Mutating a minibinder against an ABM domain-containing protein

The binder covered a helical surface on an ABM domain-containing protein from Verrucomicrobiota, a patch of leucines and small residues bordered by charged and polar side chains.

Target sequence: MSQPAVSIHPYFKVHPGKLEAARALLPKFVEKTTSEPGCVFYEFTIHGDVVFCREAYTNAEGALAHLQNVGDILAEMLKLSDLIRLELHGPEQELEKLQGPLADLKPEWFVYETGLRK

Starting binder, 68 residues: QSKSELERIFVAVLIQVILFLAKKDKKFTKEDFDFIFKKVQKNLKKNKKTPTPKEIRKIIRIALKALQ

The two are predicted to dock like this:
Amino acid sequence: MSQPAVSIHPYFKVHPGKLEAARALLPKFVEKTTSEPGCVFYEFTIHGDVVFCREAYTNAEGALAHLQNVGDILAEMLKLSDLIRLELHGPEQELEKLQGPLADLKPEWFVYETGLRK
Amino acid sequence: QSKSELERIFVAVLIQVILFLAKKDKKFTKEDFDFIFKKVQKNLKKNKKTPTPKEIRKIIRIALKALQ
């Protein structure tokens, strides 16, 4: 990858009694994401009742293609949980493509500063 | 310019469709989601300005009726 990725870090706090239903959605997210040429990595982790995703895309277009591809499953996830924190990381020019309408989700924006990729 | 505006419309529609469908007591298939998203986006792409959430939700309701 010739430039820093756009990464998305959602924190889904699962509603009481809904953890098994939420967990059942995670393999479906992964299966749908497998075919995305813009996806760099895509990994769910769980801490108690919080489901977190480590996910990165080559650029903003890849991130948007992902949201379109899994939008139906994301709608189902949001019936089972609250999105209590959302972080967007990446180059400023890429993040600018995402900012306006995502404002309703109250994301924290982390503009790329420096780094290493092997 | 018009590419940047089209990108803003794309994102706005996508997010509002996801949030709208998340509040419904019904599950939507991928086919249903894509139909709604594409129909709403097509309706709003002709505008010169980014639509408001209220404008987007109005078109989502119309698209939902078309699925019945």

The patch comprised two stretches of the target, E61 to K79 and K97 to L105. The binder's first helix lay against both, with some contacts from the following loop and second helix. Every structure and outcome here came from a prediction model, with nothing measured at the bench. Each step mutated the current lead, initially the starting binder, and was compared with it. Residue numbers refer to the binder unless marked as the target's.

Step 1. A22→E replaced a small first-helix residue that rested on target A75 and L78. The modelled interface deteriorated sharply, and the mutation was dropped. No reliable binding arrangement emerged, perhaps because a carboxylate is costly to bury against a nonpolar patch.

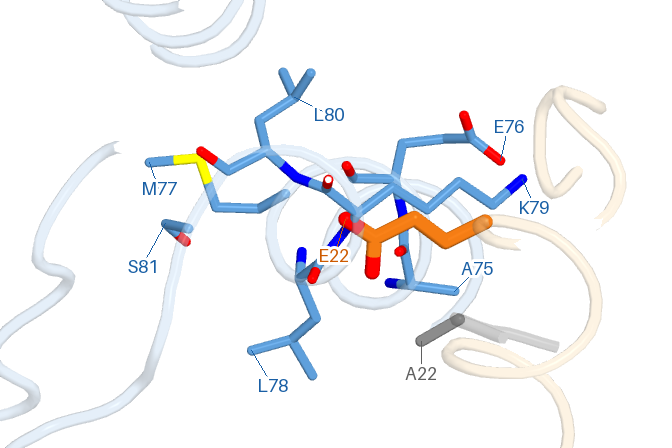
A22→E overlaid on the earlier pose near target A75, L78 and K79, with the old side chain gray, the new one orange and target residues blue. Only one of the repeated predictions is pictured each time, with dashes for its possible hydrogen bonds; a bond that most other predictions lack is treated as absent in the text.

Step 2. A22→L/K27→P changed the same alanine and a loop lysine that touched target E76. The pair was predicted to be harmless but no improvement, and was not kept. The binder shifted, L22 met target L78 and K79, and P27 made no lasting contact. There appeared to be room for a larger nonpolar residue at 22.

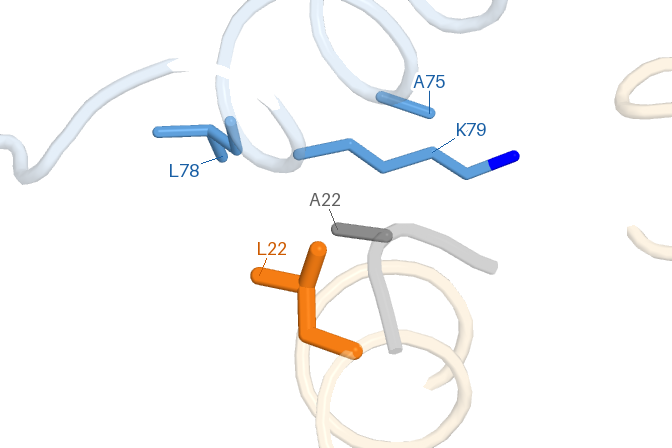
A22→L beside target A75, L78 and K79.

Step 3. Q16→K/A22→R altered a first-helix glutamine hydrogen-bonded to target D104, along with the alanine on target A75 and L78. The variant came out behind in the prediction and was discarded. K16 and R22 formed salt bridges with target D104 and D82, respectively, but L14 left target L67 and Q68. Exposed ion pairs may have been poor compensation for lost packing.

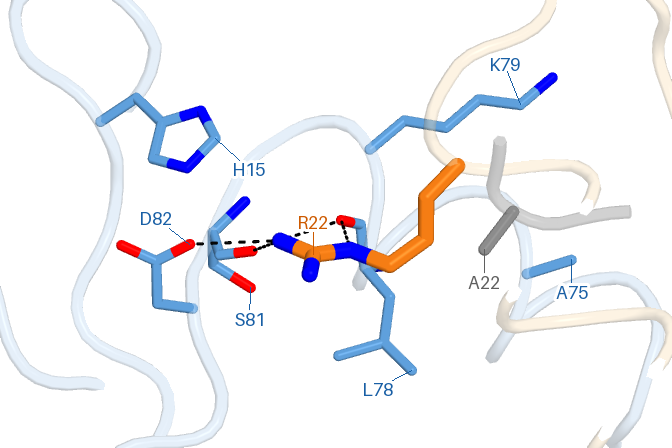
A22→R with target L78, S81 and D82.

Step 4. In A12→L/L14→F/K24→R/F37→N, the first-helix residues A12 and L14 had lain against target P101 and target L67 and Q68, respectively. K24 in the loop and F37 in the second helix only grazed the target. The calculation strongly disfavored the set, leaving the lead unchanged. The complex could not be modelled with confidence; crowding at 12 or 14 was one possible cause.

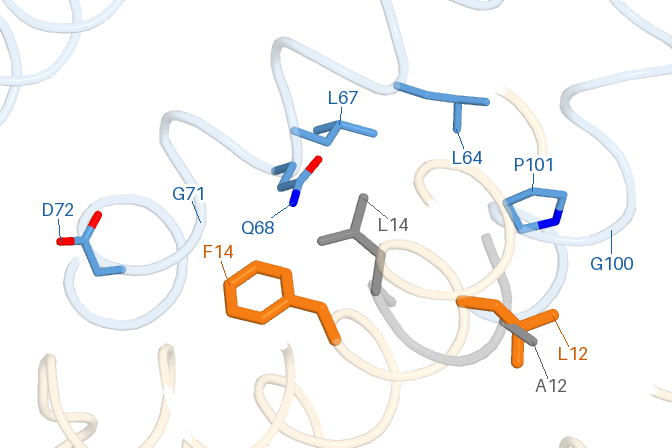
L14→F and A12→L near target L67, Q68 and P101.

Step 5. L14→M alone changed the leucine on target L67 and Q68. It was about level by the score and was not adopted. Methionine kept those partners and reached target G71, while the binder shifted and I15 lost target L102. The flexible chain seemed to fit, with gains offset by losses.

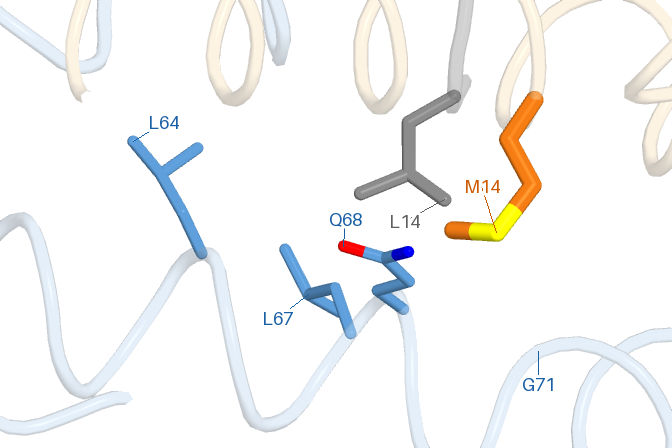
L14→M among target L64, L67, Q68 and G71.

Step 6. R8→S/A12→V/L21→F/F37→D changed A12, on target P101, and residues that lightly brushed the target: R8 at P101, L21 at A75 and K79, and F37 at Q68. The set was predicted to be very harmful and was rejected. No dependable pose remained to interpret, although enlarging A12 had again accompanied a large loss.

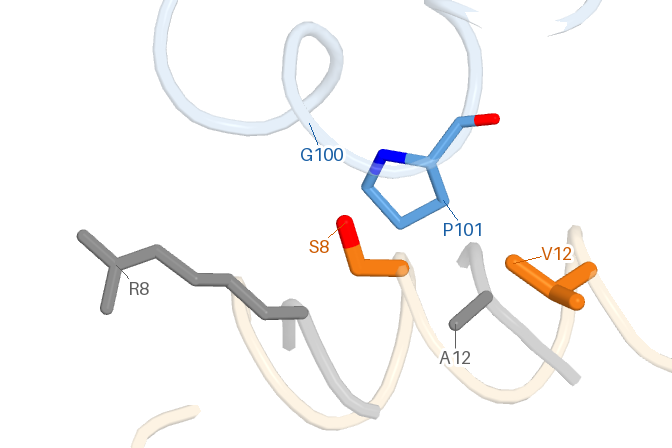
R8→S and A12→V overlaid on the earlier pose by target G100 and P101.

Step 7. R8→W replaced only the first-helix arginine at the edge of target P101. The variant was far inferior by the score and was set aside. The model found no convincing placement. Arginine's faint contact did not explain so large an effect, though its flexibility or charge may have mattered.

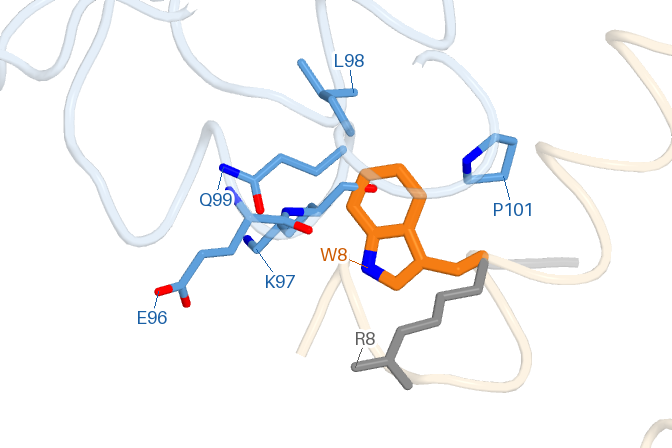
R8→W overlaid on the earlier pose near target K97, Q99 and P101.

Step 8. E7→Q neutralized a first-helix glutamate lying close to the like-charged target E61. The modelled interface deteriorated, so the starting binder remained the current lead. Q7 hydrogen-bonded to the backbone of target E61 and rested on target L64. These apparently favorable changes did not account for the result.

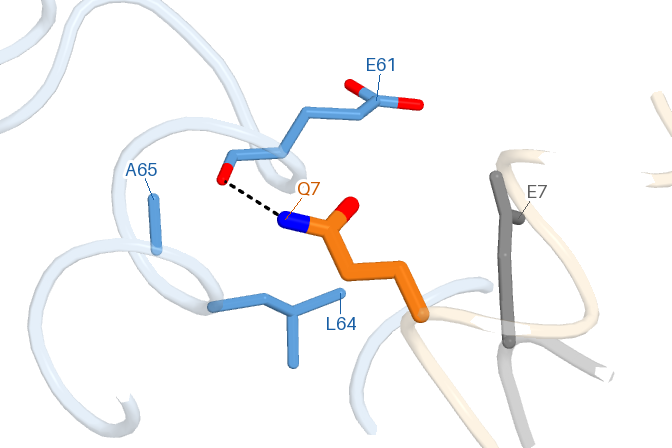
E7→Q near target E61, L64 and A65, with the old binder overlaid on the new pose.

Step 9. L67→V shortened a residue in the binder's third helix that had no consistent target contact. The mutation was predicted to be helpful, and this variant became the current lead. V67 settled on target G71 and D72, while E7 gained target L64 and a hydrogen bond to target Q68. Some contacts, including K30 with target D72, were lost. The compact valine may have let the third helix approach the flat surface around the glycine.

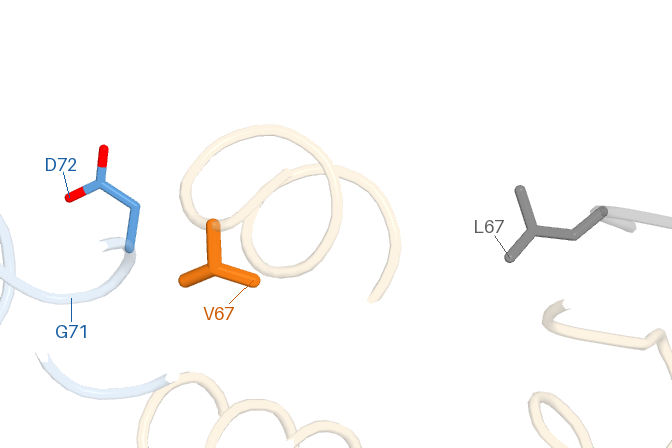
L67→V beside target G71 and D72, with the old binder overlaid on the new pose.

Step 10. R8→M/F10→S/I18→S/L21→W all lay in the first helix. R8 now rested on target K97 and P101, F10 on target Q68, and I18 on target G71, L74 and A75; L21 skimmed target K79. The variant came out far behind in the prediction and was dropped. M8 kept its partners and S10 hydrogen-bonded to target Q68, but S18 retained only target A75, and V67 lost its contacts. Reduced nonpolar bulk at 10 and 18 plausibly contributed.

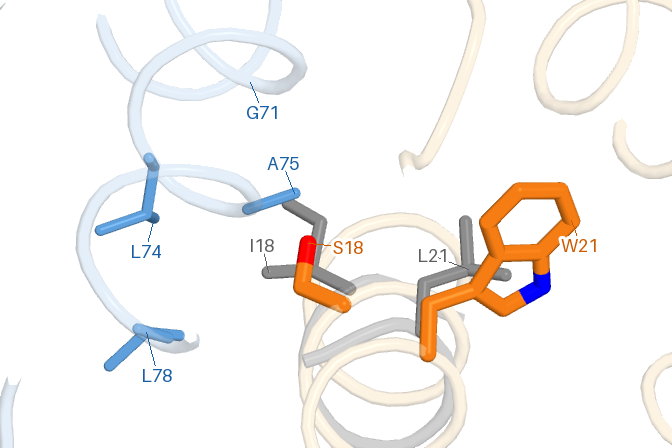
I18→S and L21→W near target G71, L74, A75 and L78.

Step 11. A12→D/Q16→R/A22→W/N43→R replaced the residues on target P101, D104 and L78, respectively, plus a second-helix asparagine marginally touching target D104. The calculation heavily disfavored them, and the lead stood. In a shifted pose, both arginines formed salt bridges with target D104, and W22 reached target D82. D12, however, put a negative charge against target P101 and near D104, a likely liability.

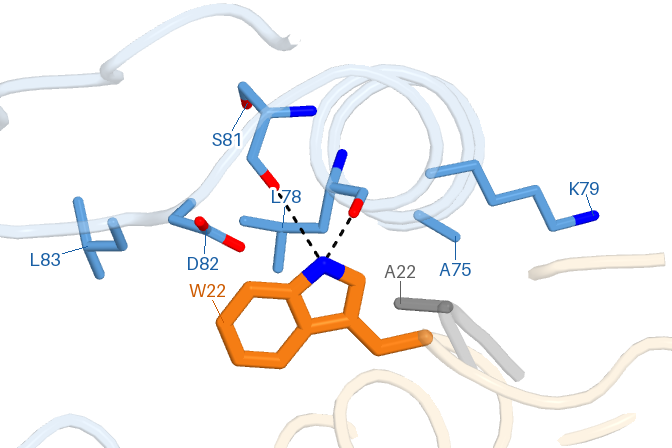
A22→W with target L78, K79 and D82.

Step 12. E7→Q/A22→L changed the glutamate now contacting target L64 and Q68, and the alanine on target L78. The pair was inferior by the score and was not kept. Q7 traded its bond to target Q68 for one to the backbone of target E61, and L22 added target K79. A12 lost target P101 and R8 lost target K97, suggesting poorer seating on that side.

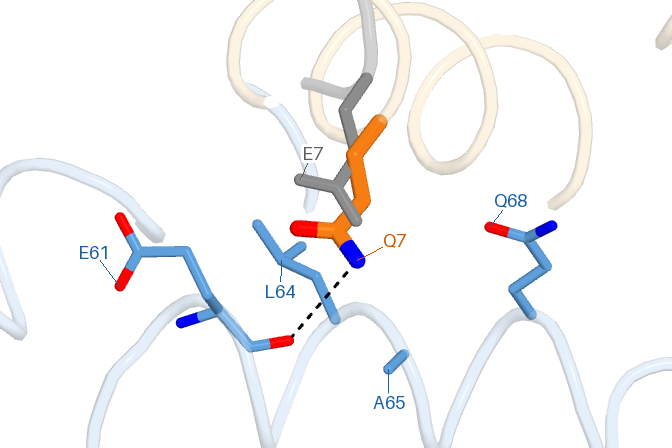
E7→Q beside target E61, L64 and Q68.

Step 13. E7→Q/N43→H paired the same glutamate, on target L64 and Q68, with the asparagine at the fringe of target D104. The modelled interface was essentially unchanged, as was the current lead. Q7 again bonded to the backbone of target E61, and H43 found no stable partner. New contacts around target K79 may have balanced losses at target Q68.

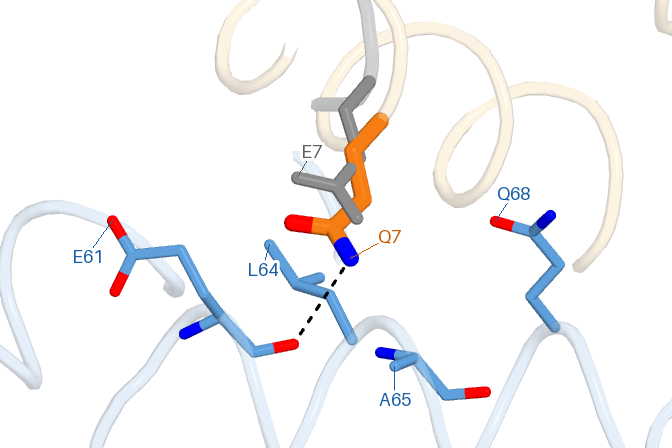
E7→Q with target E61, L64, A65 and Q68.

Step 14. E7→Q/Q16→I/N47→Y/A66→Q removed the hydrogen bonds from E7 to target Q68 and from Q16 to target D104. N47, in the second helix, had no persistent contact, and A66, in the third, just reached target D72. The set was favored by the calculation and carried forward whole. Q66 bonded to the backbone of target Q68, V67 moved from target G71 toward A75, and Q7 bonded as before. I16 lightly touched target D104, and Y47 brushed target G100 and P101. Wider coverage by the later helices may have helped, but no single mutation could be credited.

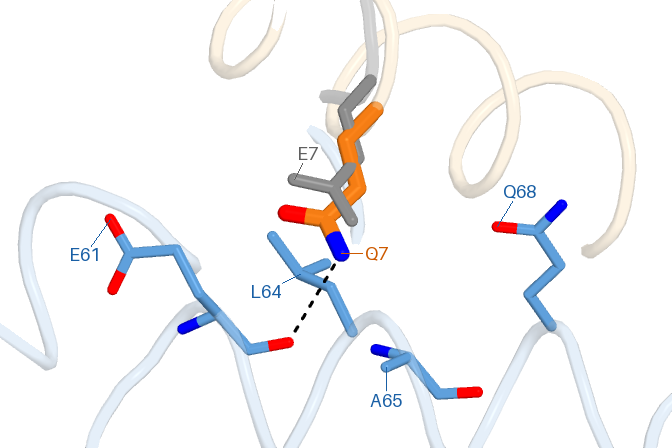
E7→Q near target E61, L64 and Q68.

Step 15. R8→S/I18→V shortened the residue on target K97 and P101 and the one on target G71, L74 and A75. Predicted to be severely harmful, the pair was discarded. No trustworthy pose was obtained. Either truncation could have removed needed packing, even though valine lacks only one of isoleucine's carbons.

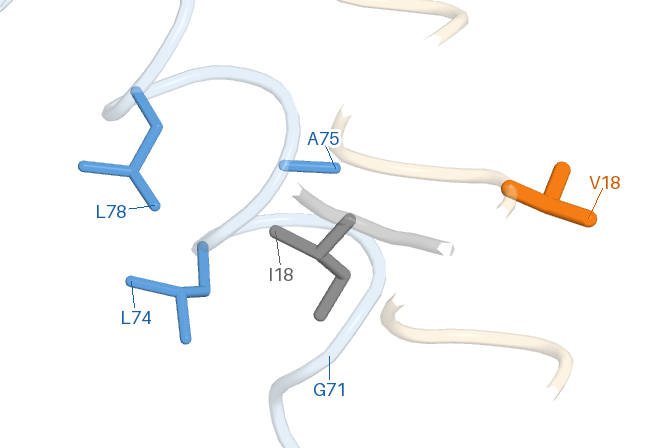
I18→V overlaid on the earlier pose by target G71, L74, A75 and L78.

Step 16. In L14→F/I18→N/Q66→W/V67→F, L14 had only light contacts, I18 covered target G71, L74 and A75, Q66 bonded to target Q68, and V67 lay on target D72 and A75. The modelled interface deteriorated greatly, and the lead was retained. N18 and F67 each kept only target A75, W66 lost the hydrogen bond, and F14 had no regular partner. A polar residue at 18 and bulky rings nearby probably suited this shallow surface poorly.

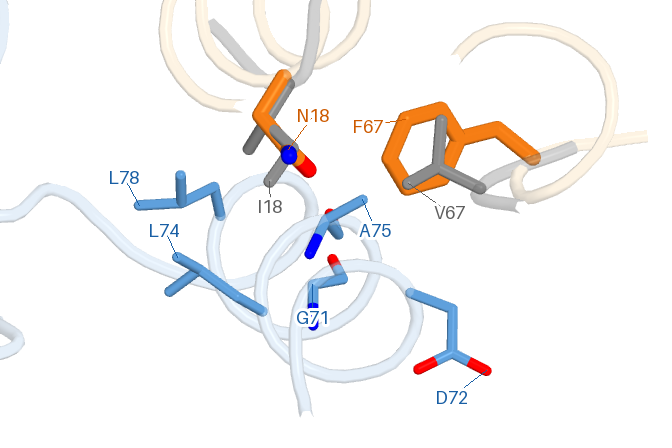
I18→N and V67→F near target G71, D72, L74 and A75.

Step 17. L14→F/I16→V/N43→G/V67→Y changed the lightly contacting L14 and I16, the asparagine now hydrogen-bonded to target D104, and the valine on target D72 and A75. This variant fell far behind in the prediction and was rejected. Without a credible pose the cause was uncertain: the rings may have crowded the interface, or glycine may have loosened the second helix.

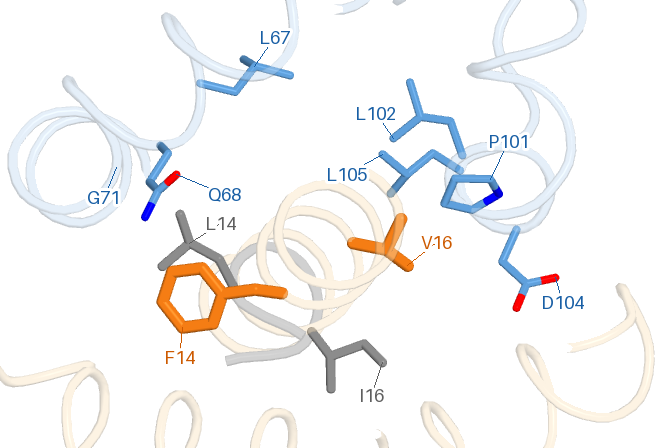
L14→F and I16→V near target L67, Q68, D104 and L105.

Step 18. F10→Y/P51→A added a hydroxyl to the ring on target Q68 and replaced a loop proline with no sustained target contact. The pair was superior by the score and became the current lead. Y10 stayed on target Q68 and A51 remained uninvolved. N43 switched from target D104 to the backbone of target G100, I16 settled on target D104, and Q7 lost its backbone bond. The contacts did not reveal which mutation helped.

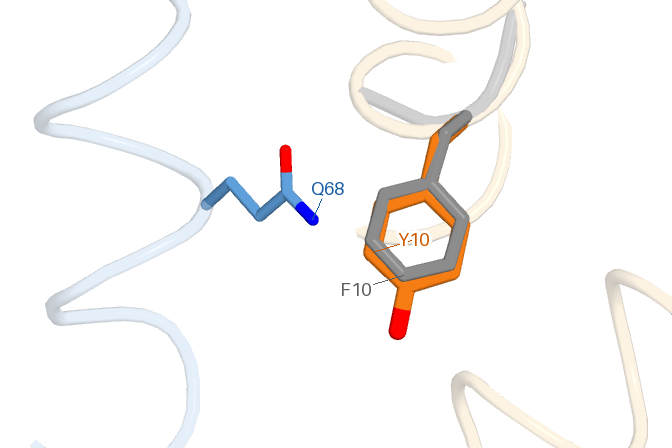
F10→Y against target Q68.

The step 18 design was the best overall, carrying E7→Q/F10→Y/Q16→I/N47→Y/P51→A/A66→Q/L67→V. Its interface was confidently predicted and far superior to the starting one by the score.

Final binder: QSKSELQRIYVAVLIIVILFLAKKDKKFTKEDFDFIFKKVQKNLKKYKKTATPKEIRKIIRIALKQVQ

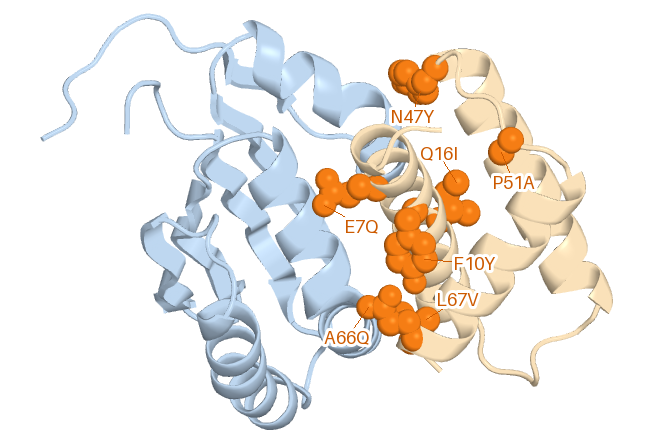
The whole final complex, with the target pale blue, the binder pale orange and side chains that differ from the start as orange spheres.

The predictions favored a first helix with closely fitted nonpolar side chains: V11 on target L64, L67 and P101, I15 and L19 around target L102 and L105, and I18 on target G71, L74 and A75. Positions 11, 15 and 19 were never varied, so their role was inferred from contacts. The best design kept alanine at 12 and 22, a long, flexible arginine at 8, an aromatic ring at 10 and leucine at 14, where methionine was also tolerated.

Around this core, the calculation favored designs with a compact V67 on target D72 and A75, Q66 bonding to the backbone of target Q68, and I16, K39, N43 and Y47 covering target Q99 to D104. Of these, only valine's predicted benefit was isolated.

The predictions argued directly against glutamate at 22, tryptophan at 8 and E7→Q on its own. Larger residues at 12, smaller or polar ones at 18, and rings at 14 or 67 also fared badly, though always alongside other mutations. Variants that added salt bridges to target D104 or D82 came out behind, suggesting that close fit mattered more here than extra charge pairs.